Scientist: The target is a DUF6922 domain-containing protein from a Saprospiraceae bacterium, possibly just one domain of it.

Its sequence is: MEKKSPPQLSRVLFWDTDYDSIDWDGKARYVIERVVTRGNWSDWIITREYYGLDRIRAEMLQSRDLDKKTLNFLSKLFNIPQEQFRCYTYIQLNPGHWVY

The starting design, a 73-residue minibinder, is: SEADELIRLVERFLERLEENGADDELLNPFAIRMLRHLVDNKVVSEEDEEFLQVFVEVFKDYLREEEEERRQQ

Predicted starting complex, target first:
Amino acid sequence: MEKKSPPQLSRVLFWDTDYDSIDWDGKARYVIERVVTRGNWSDWIITREYYGLDRIRAEMLQSRDLDKKTLNFLSKLFNIPQEQFRCYTYIQLNPGHWVY
Amino acid sequence: SEADELIRLVERFLERLEENGADDELLNPFAIRMLRHLVDNKVVSEEDEEFLQVFVEVFKDYLREEEEERRQQ
């Protein structure tokens, strides 16, 4: 079995934890959320290679923490209606925080 | 080529957003960085080509919404 090398992402994305202790497989959703919100090109390429698009799609569908701009972008990237994302409901419940 | 055409459309998208000051209203920082990278480097793999198509679709939605707002005003 091949073991993937740890991803070398921008450490600034993970200011609130110990980068060297991140469980990349167990905390994949957390990692992906940071990359697709604030990551650079290198972060995206590394993340896509490490997890694969199928895993990224699955984790983003379950995320509760995506804002409207991120939701709209990912919906088009994966060709999945916004309503299928878990975060869609959370955005509707807090309309006063939406930038329209 | 088709990739060259997509790059030109994405370049126009970025220029339009910057002219209107709408880039941070429409796209998160990640998306802006992806858009900027593609425009600046013009290096396209097959995977990058799909990504360019996503930006073209975002641009089309932006233009459609802009026209609707003008008609309602």

What is the site like?

Colleague: It is mostly helical, with aromatic W41, W44 and F73, a stretch from V35 to N40 that offers backbone hydrogen bonds, and positively charged R48, K69 and K76. The binder meets it mainly through helices 3 and 4 and the loop before helix 3. All structures and binding effects here are model predictions, so experiments might show something different.

Scientist: Call the best design so far the template, and build each variant from it. What does L38I do in the binder?

Colleague: It is predicted to be deleterious. L38, in helix 3, rests against target W41, while isoleucine makes no steady contact. Branching nearer the backbone may leave it poorly placed to reach the ring.

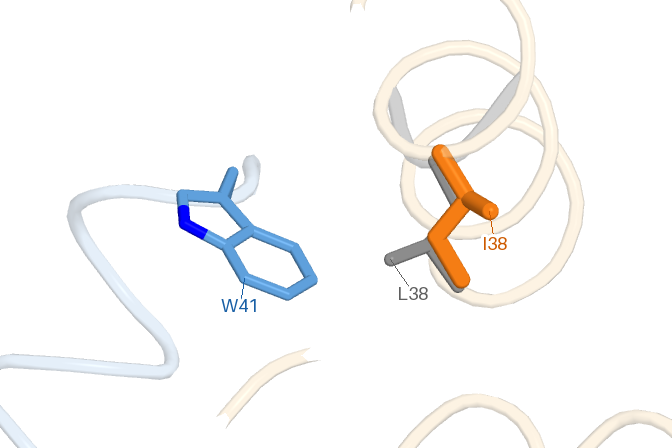
L38I beside target W41, with the old side chain gray, the new one orange and the target blue. Each close-up shows one of several predicted models, with close polar atoms joined by dashes; the description keeps to bonds found in a majority of the models.

Scientist: What about M34K with F51Y?

Colleague: That is a far poorer predicted binder, with no reliable placement on the target. In the template, M34 in helix 3 and F51 in helix 4 both touch target W41 and W44. Burying a charge or a hydroxyl there could be costly, but their effects can't be separated.

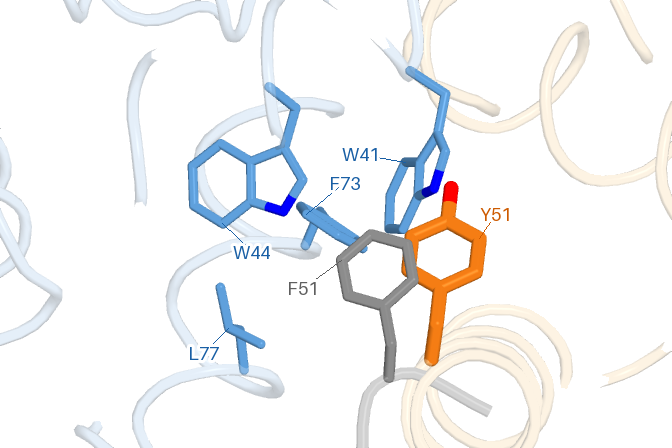
F51Y with target W41, W44, F73 and L77.

Scientist: And A31E with H37Y?

Colleague: This variant is superior by the score and becomes the template. Both changes lie in helix 3. Glutamate keeps alanine's contact with target F73, and tyrosine still lies against target W41, though without histidine's hydrogen bond. A larger ring may suit the tryptophan, but the contacts don't clearly explain the gain or assign it to either change.

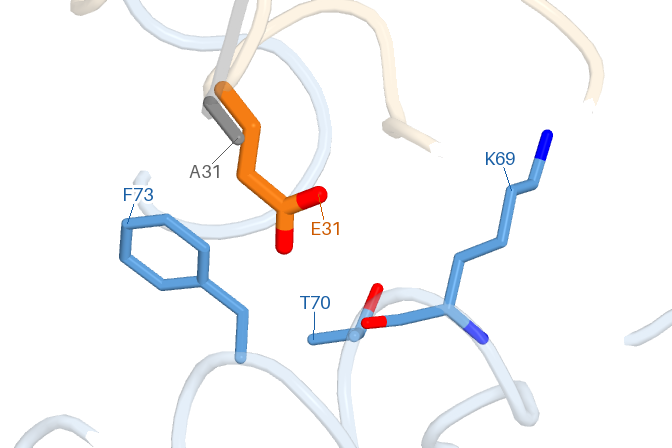
A31E with target K69, T70 and F73.

Scientist: How does N28A with E57N fare?

Colleague: It is predicted to be strongly deleterious, and its bound position is uncertain. The binder's loop residue N28 hydrogen-bonds to target T70 and the backbone of V36, which alanine's side chain cannot do. E57 in helix 4 touches target K76, so losing its charge could also matter.

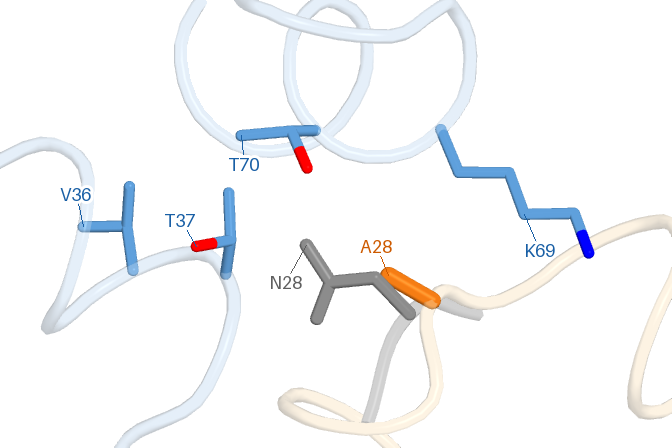
N28A with target V36, T37, K69 and T70.

Scientist: Suppose we combine N28Y, F30H and Y37D.

Colleague: The result is far inferior by the score, with no dependable pose. Binder F30, in helix 3, nestles against target V35 through G39 and W44. Histidine is smaller and more polar, while the other changes replace N28's amide and the ring facing target W41. Any of these might contribute.

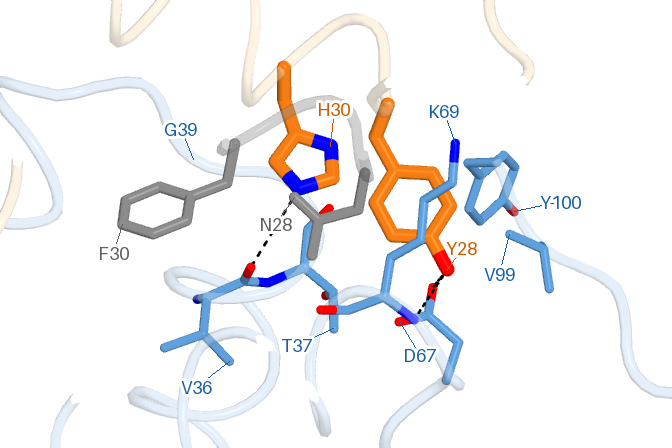
F30H and N28Y with nearby target residues, including V36, T37, G39 and K69.

Scientist: What of N28M, P29Y and F30M?

Colleague: They make a much poorer predicted binder that can't be placed confidently. Methionine offers neither N28's amide nor F30's flat ring. Binder P29 only grazes target T37 and R38, though proline may help shape the start of helix 3.

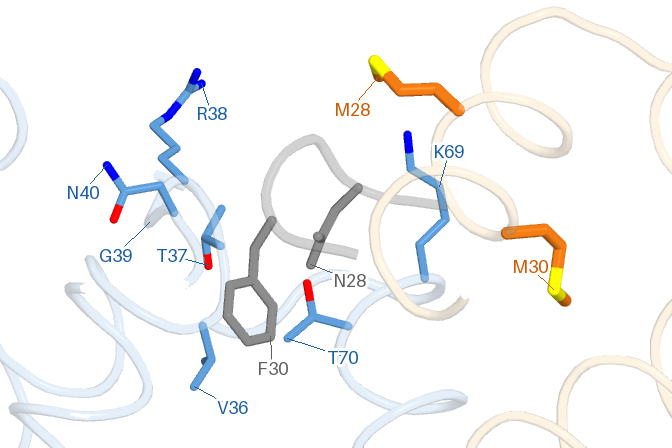
F30M and N28M laid onto the template's pose, with target V36 through N40, K69 and T70.

Scientist: And F30Y with R33K?

Colleague: The pair is predicted to be highly deleterious, leaving the pose unresolved. Tyrosine's hydroxyl may not fit where F30 sits. Binder R33, also in helix 3, hydrogen-bonds to the backbone of target R38 and touches N40, and lysine may keep the charge without that geometry.

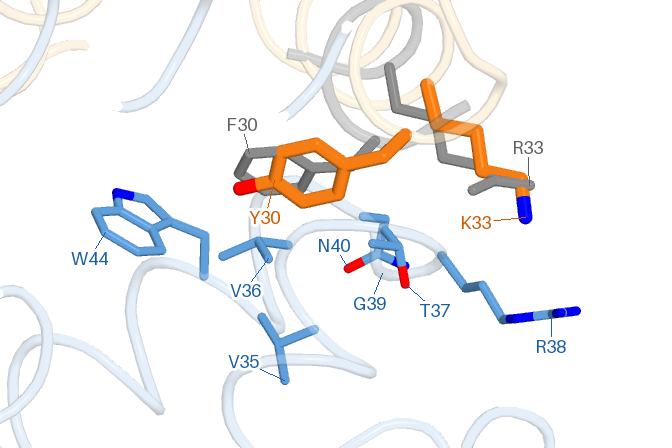
F30Y and R33K with target V35 through N40 and W44.

Scientist: What happens with N28Y and V58E?

Colleague: By the score it is far inferior, and no trustworthy pose emerges. A bulky ring replaces the loop's small hydrogen-bonding group, and a charge replaces the helix 4 valine against target K76. Either could be responsible.

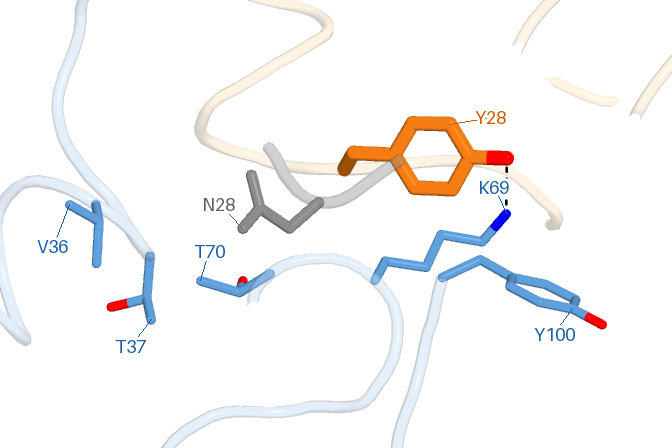
N28Y with target V36, T37, K69, T70 and Y100.

Scientist: How about L27M alone?

Colleague: It is predicted to be neutral, so the template stays. Either side chain at this loop position only brushes target K69. Elsewhere some contacts form and others disappear, with no clear net effect.

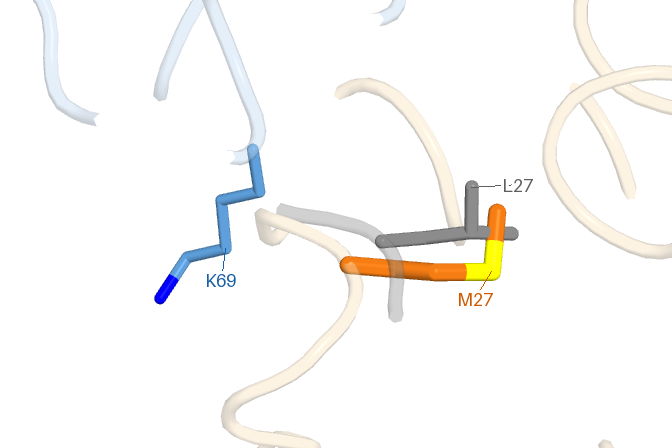
L27M beside target K69.

Scientist: What do D48Q, E57L and V58M do together?

Colleague: They give a better predicted binder, which becomes the template. These helix 4 positions keep their target partners, W41 for Q48 and K76 for L57 and M58. Leucine and methionine may suit the hydrocarbon stem of that lysine. Binder E47 also gains packing against target I45 and R48, and binder E50 gains a salt bridge to R48. No single change can take the credit.

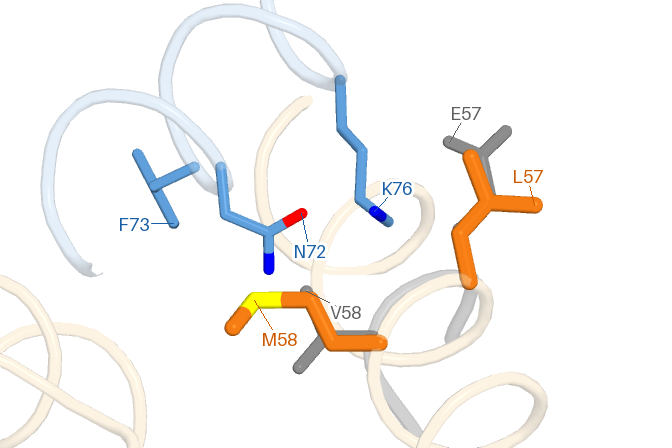
V58M and E57L with target N72, F73 and K76.

Scientist: And E31D?

Colleague: That is inferior by the score. The shorter aspartate still touches target F73, but binder F30 loses target V35, binder E47 loses target I45, and the E50 salt bridge goes. Although binder M58 gains F73, the interface may sit less well overall.

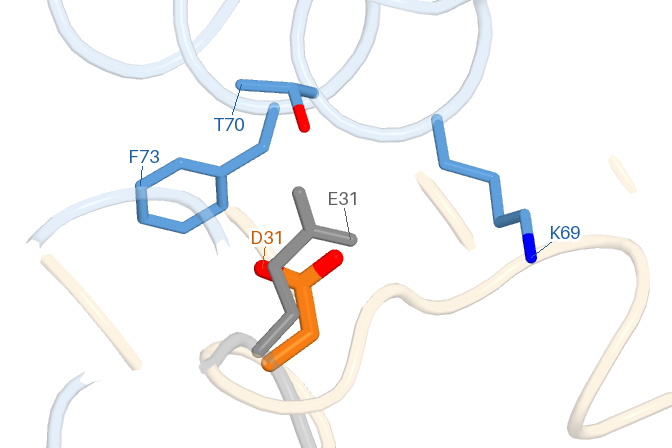
E31D with target K69, T70 and F73.

Scientist: What about Y37F with F55V?

Colleague: This variant is a far poorer predicted binder. F37 still meets target W41, but V55 in helix 4 no longer reaches target F73, and binder F51 loses target W44. Thinner aromatic packing is a plausible cause, though removing Y37's hydroxyl may contribute.

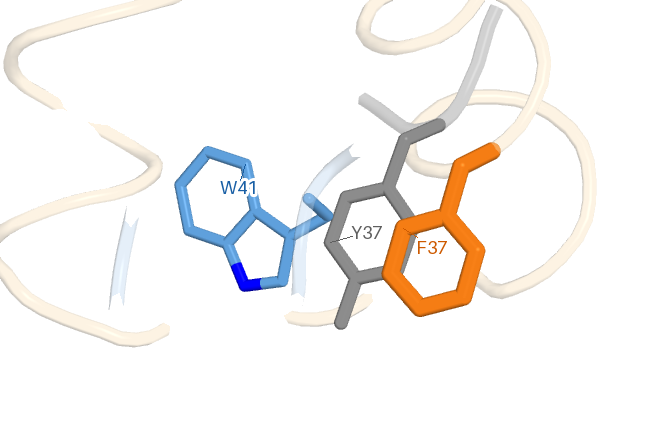
Y37F beside target W41.

Scientist: Suppose L27M comes with N28Q.

Colleague: That is predicted to be strongly deleterious, with no reliable bound arrangement. L27M alone is neutral on an earlier template, so suspicion falls on N28Q. Glutamine keeps the amide, but its extra carbon probably misaligns the hydrogen bonds to target V36 and T70.

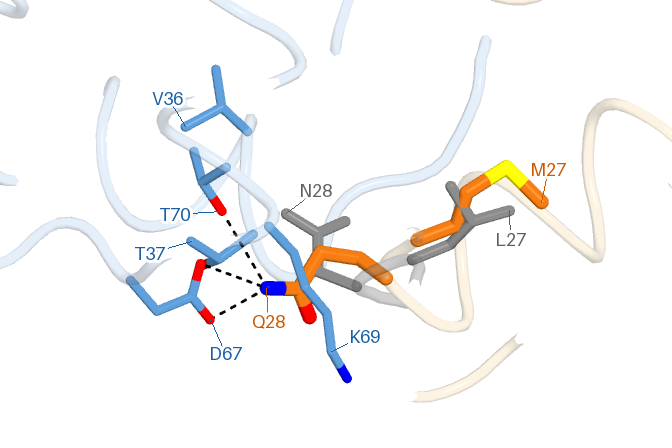
N28Q and L27M with target V36, T37, D67, K69 and T70.

Scientist: How do F30L, Y37V and D61E fare?

Colleague: They are far inferior by the score, and the pose is uncertain. Smaller aliphatic groups replace the rings against target V35 through G39 and W41, possibly leaving gaps. Glutamate also lengthens the helix 4 side chain that forms a salt bridge with target K76.

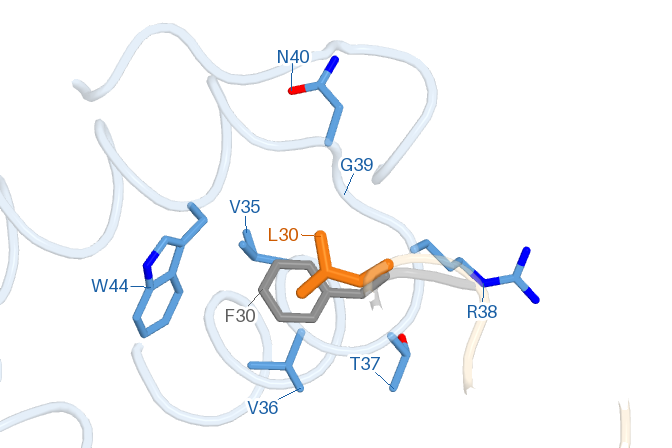
F30L with target V35 through N40 and W44.

Scientist: And M34F, Y37M and E47R?

Colleague: The combination is a much poorer predicted binder, without a convincing placement. Binder E47 pairs with target R48, so arginine would bring like charges together. Phenylalanine could also crowd target N40 and W41, while Y37M removes a ring from W41.

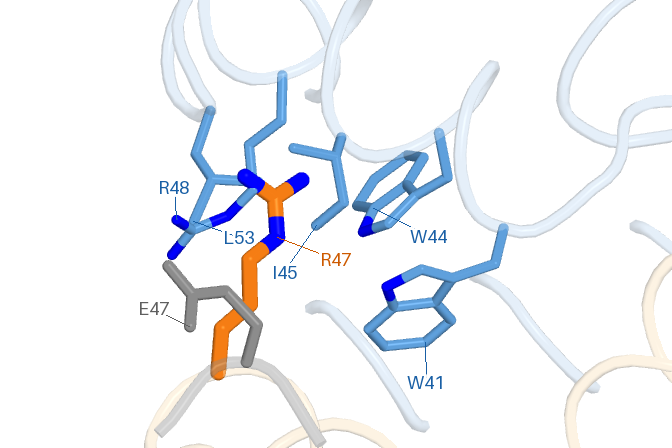
E47R laid onto the template's pose, with target W41, W44, I45, R48 and L53.

Scientist: What does F30E with Y37E give?

Colleague: It is predicted to be severely deleterious, and the binder can't be positioned with confidence. Both rings become carboxylates, which probably sacrifices packing and makes these positions costly to shield from water.

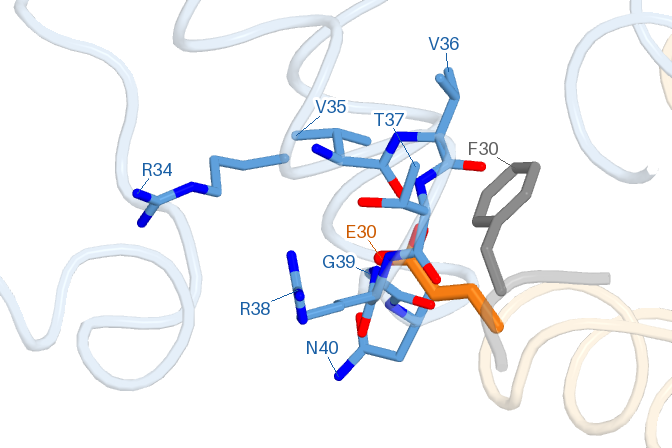
F30E laid onto the template's pose, with target R34 through N40.

Scientist: What about F51M alone?

Colleague: It is predicted to be beneficial and joins the template. Methionine keeps the contacts with target W41, W44 and F73 while giving up L77, and binder M34 regains target W44. A flexible chain may fit among these rings better than a rigid one.

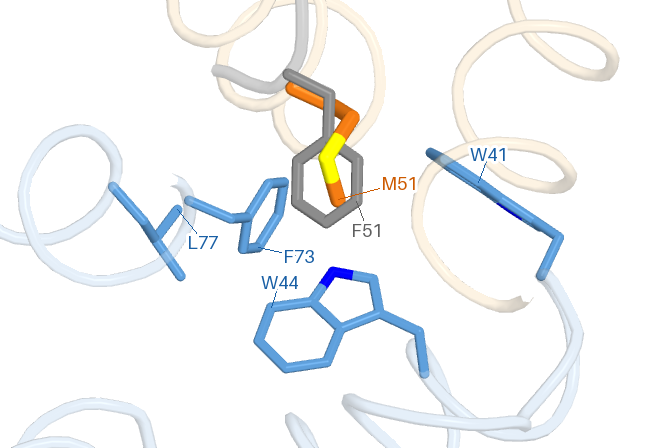
F51M with target W41, W44, F73 and L77.

Scientist: And D4E?

Colleague: The score is about level, so it isn't kept. Neither residue at this helix 1 position makes steady contact with the target.

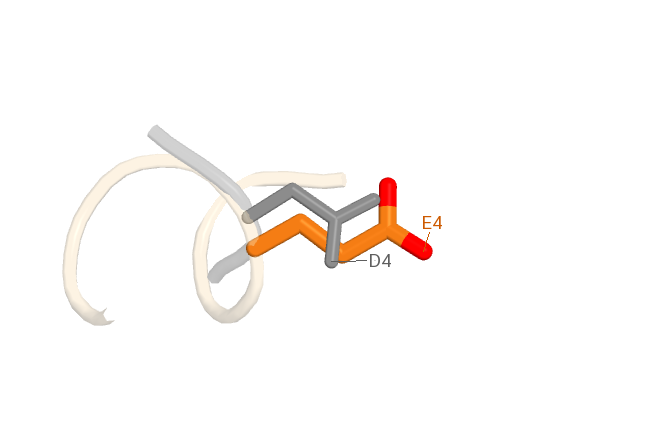
D4E, with no target residue close enough to be drawn.

Scientist: How about L27M, D40E and E47P?

Colleague: Together they are predicted to be neutral, and the template stands. M27 only skims target K69, and binder position 40 in helix 3 still has no steady partner. P47 keeps the packing against target I45 and R48 but loses the salt bridge, suggesting that this bridge is dispensable here.

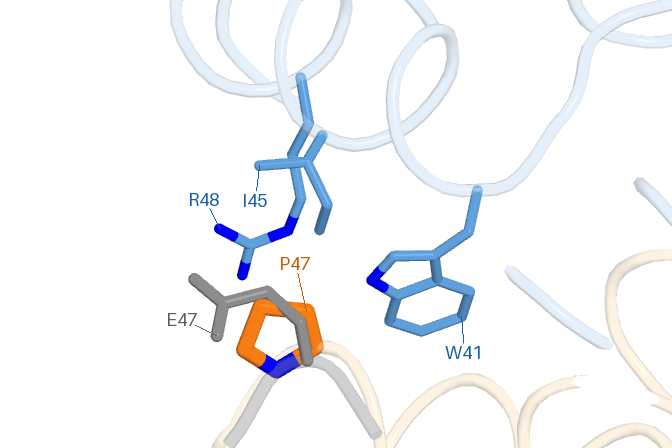
E47P with target W41, I45 and R48.

Scientist: Which design is best overall?

Colleague: It is the one carrying A31E, H37Y, D48Q, F51M, E57L and V58M, a far better predicted binder than the start, with a confidently modelled interface.

Its sequence is: SEADELIRLVERFLERLEENGADDELLNPFEIRMLRYLVDNKVVSEEQEEMLQVFVLMFKDYLREEEEERRQQ

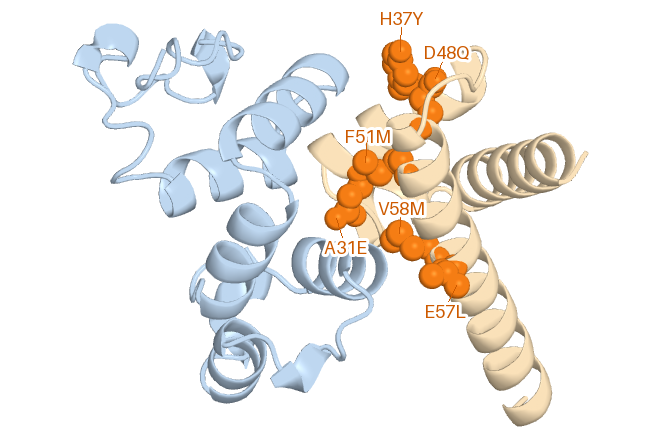
The final complex, with the target pale blue, the binder pale orange and side chains that differ from the start as orange spheres.

Scientist: So what does this target want from a binder?

Colleague: The predictions favor keeping binder N28 for hydrogen bonds to target V36 and T70, with F30 and R33 along the target's V35 to N40 stretch. Every variant altering these fares far worse, although each carries multiple changes.

Around target W41, W44 and F73, they favor hydrophobic side chains of suitable shape: binder M34, Y37, L38, M51 and F55. Single changes support leucine over isoleucine at 38, methionine over phenylalanine at 51, and glutamate over aspartate at 31. In the best design, binder V54, L57 and M58 lie along target K76, while binder D61 pairs with its charge and E47 and E50 pair with target R48.

The combined variants suggest avoiding charges at binder positions 30, 34 and 37, a small residue at 55, and a positive charge facing target R48. Even close substitutes for N28 and F30 deserve caution.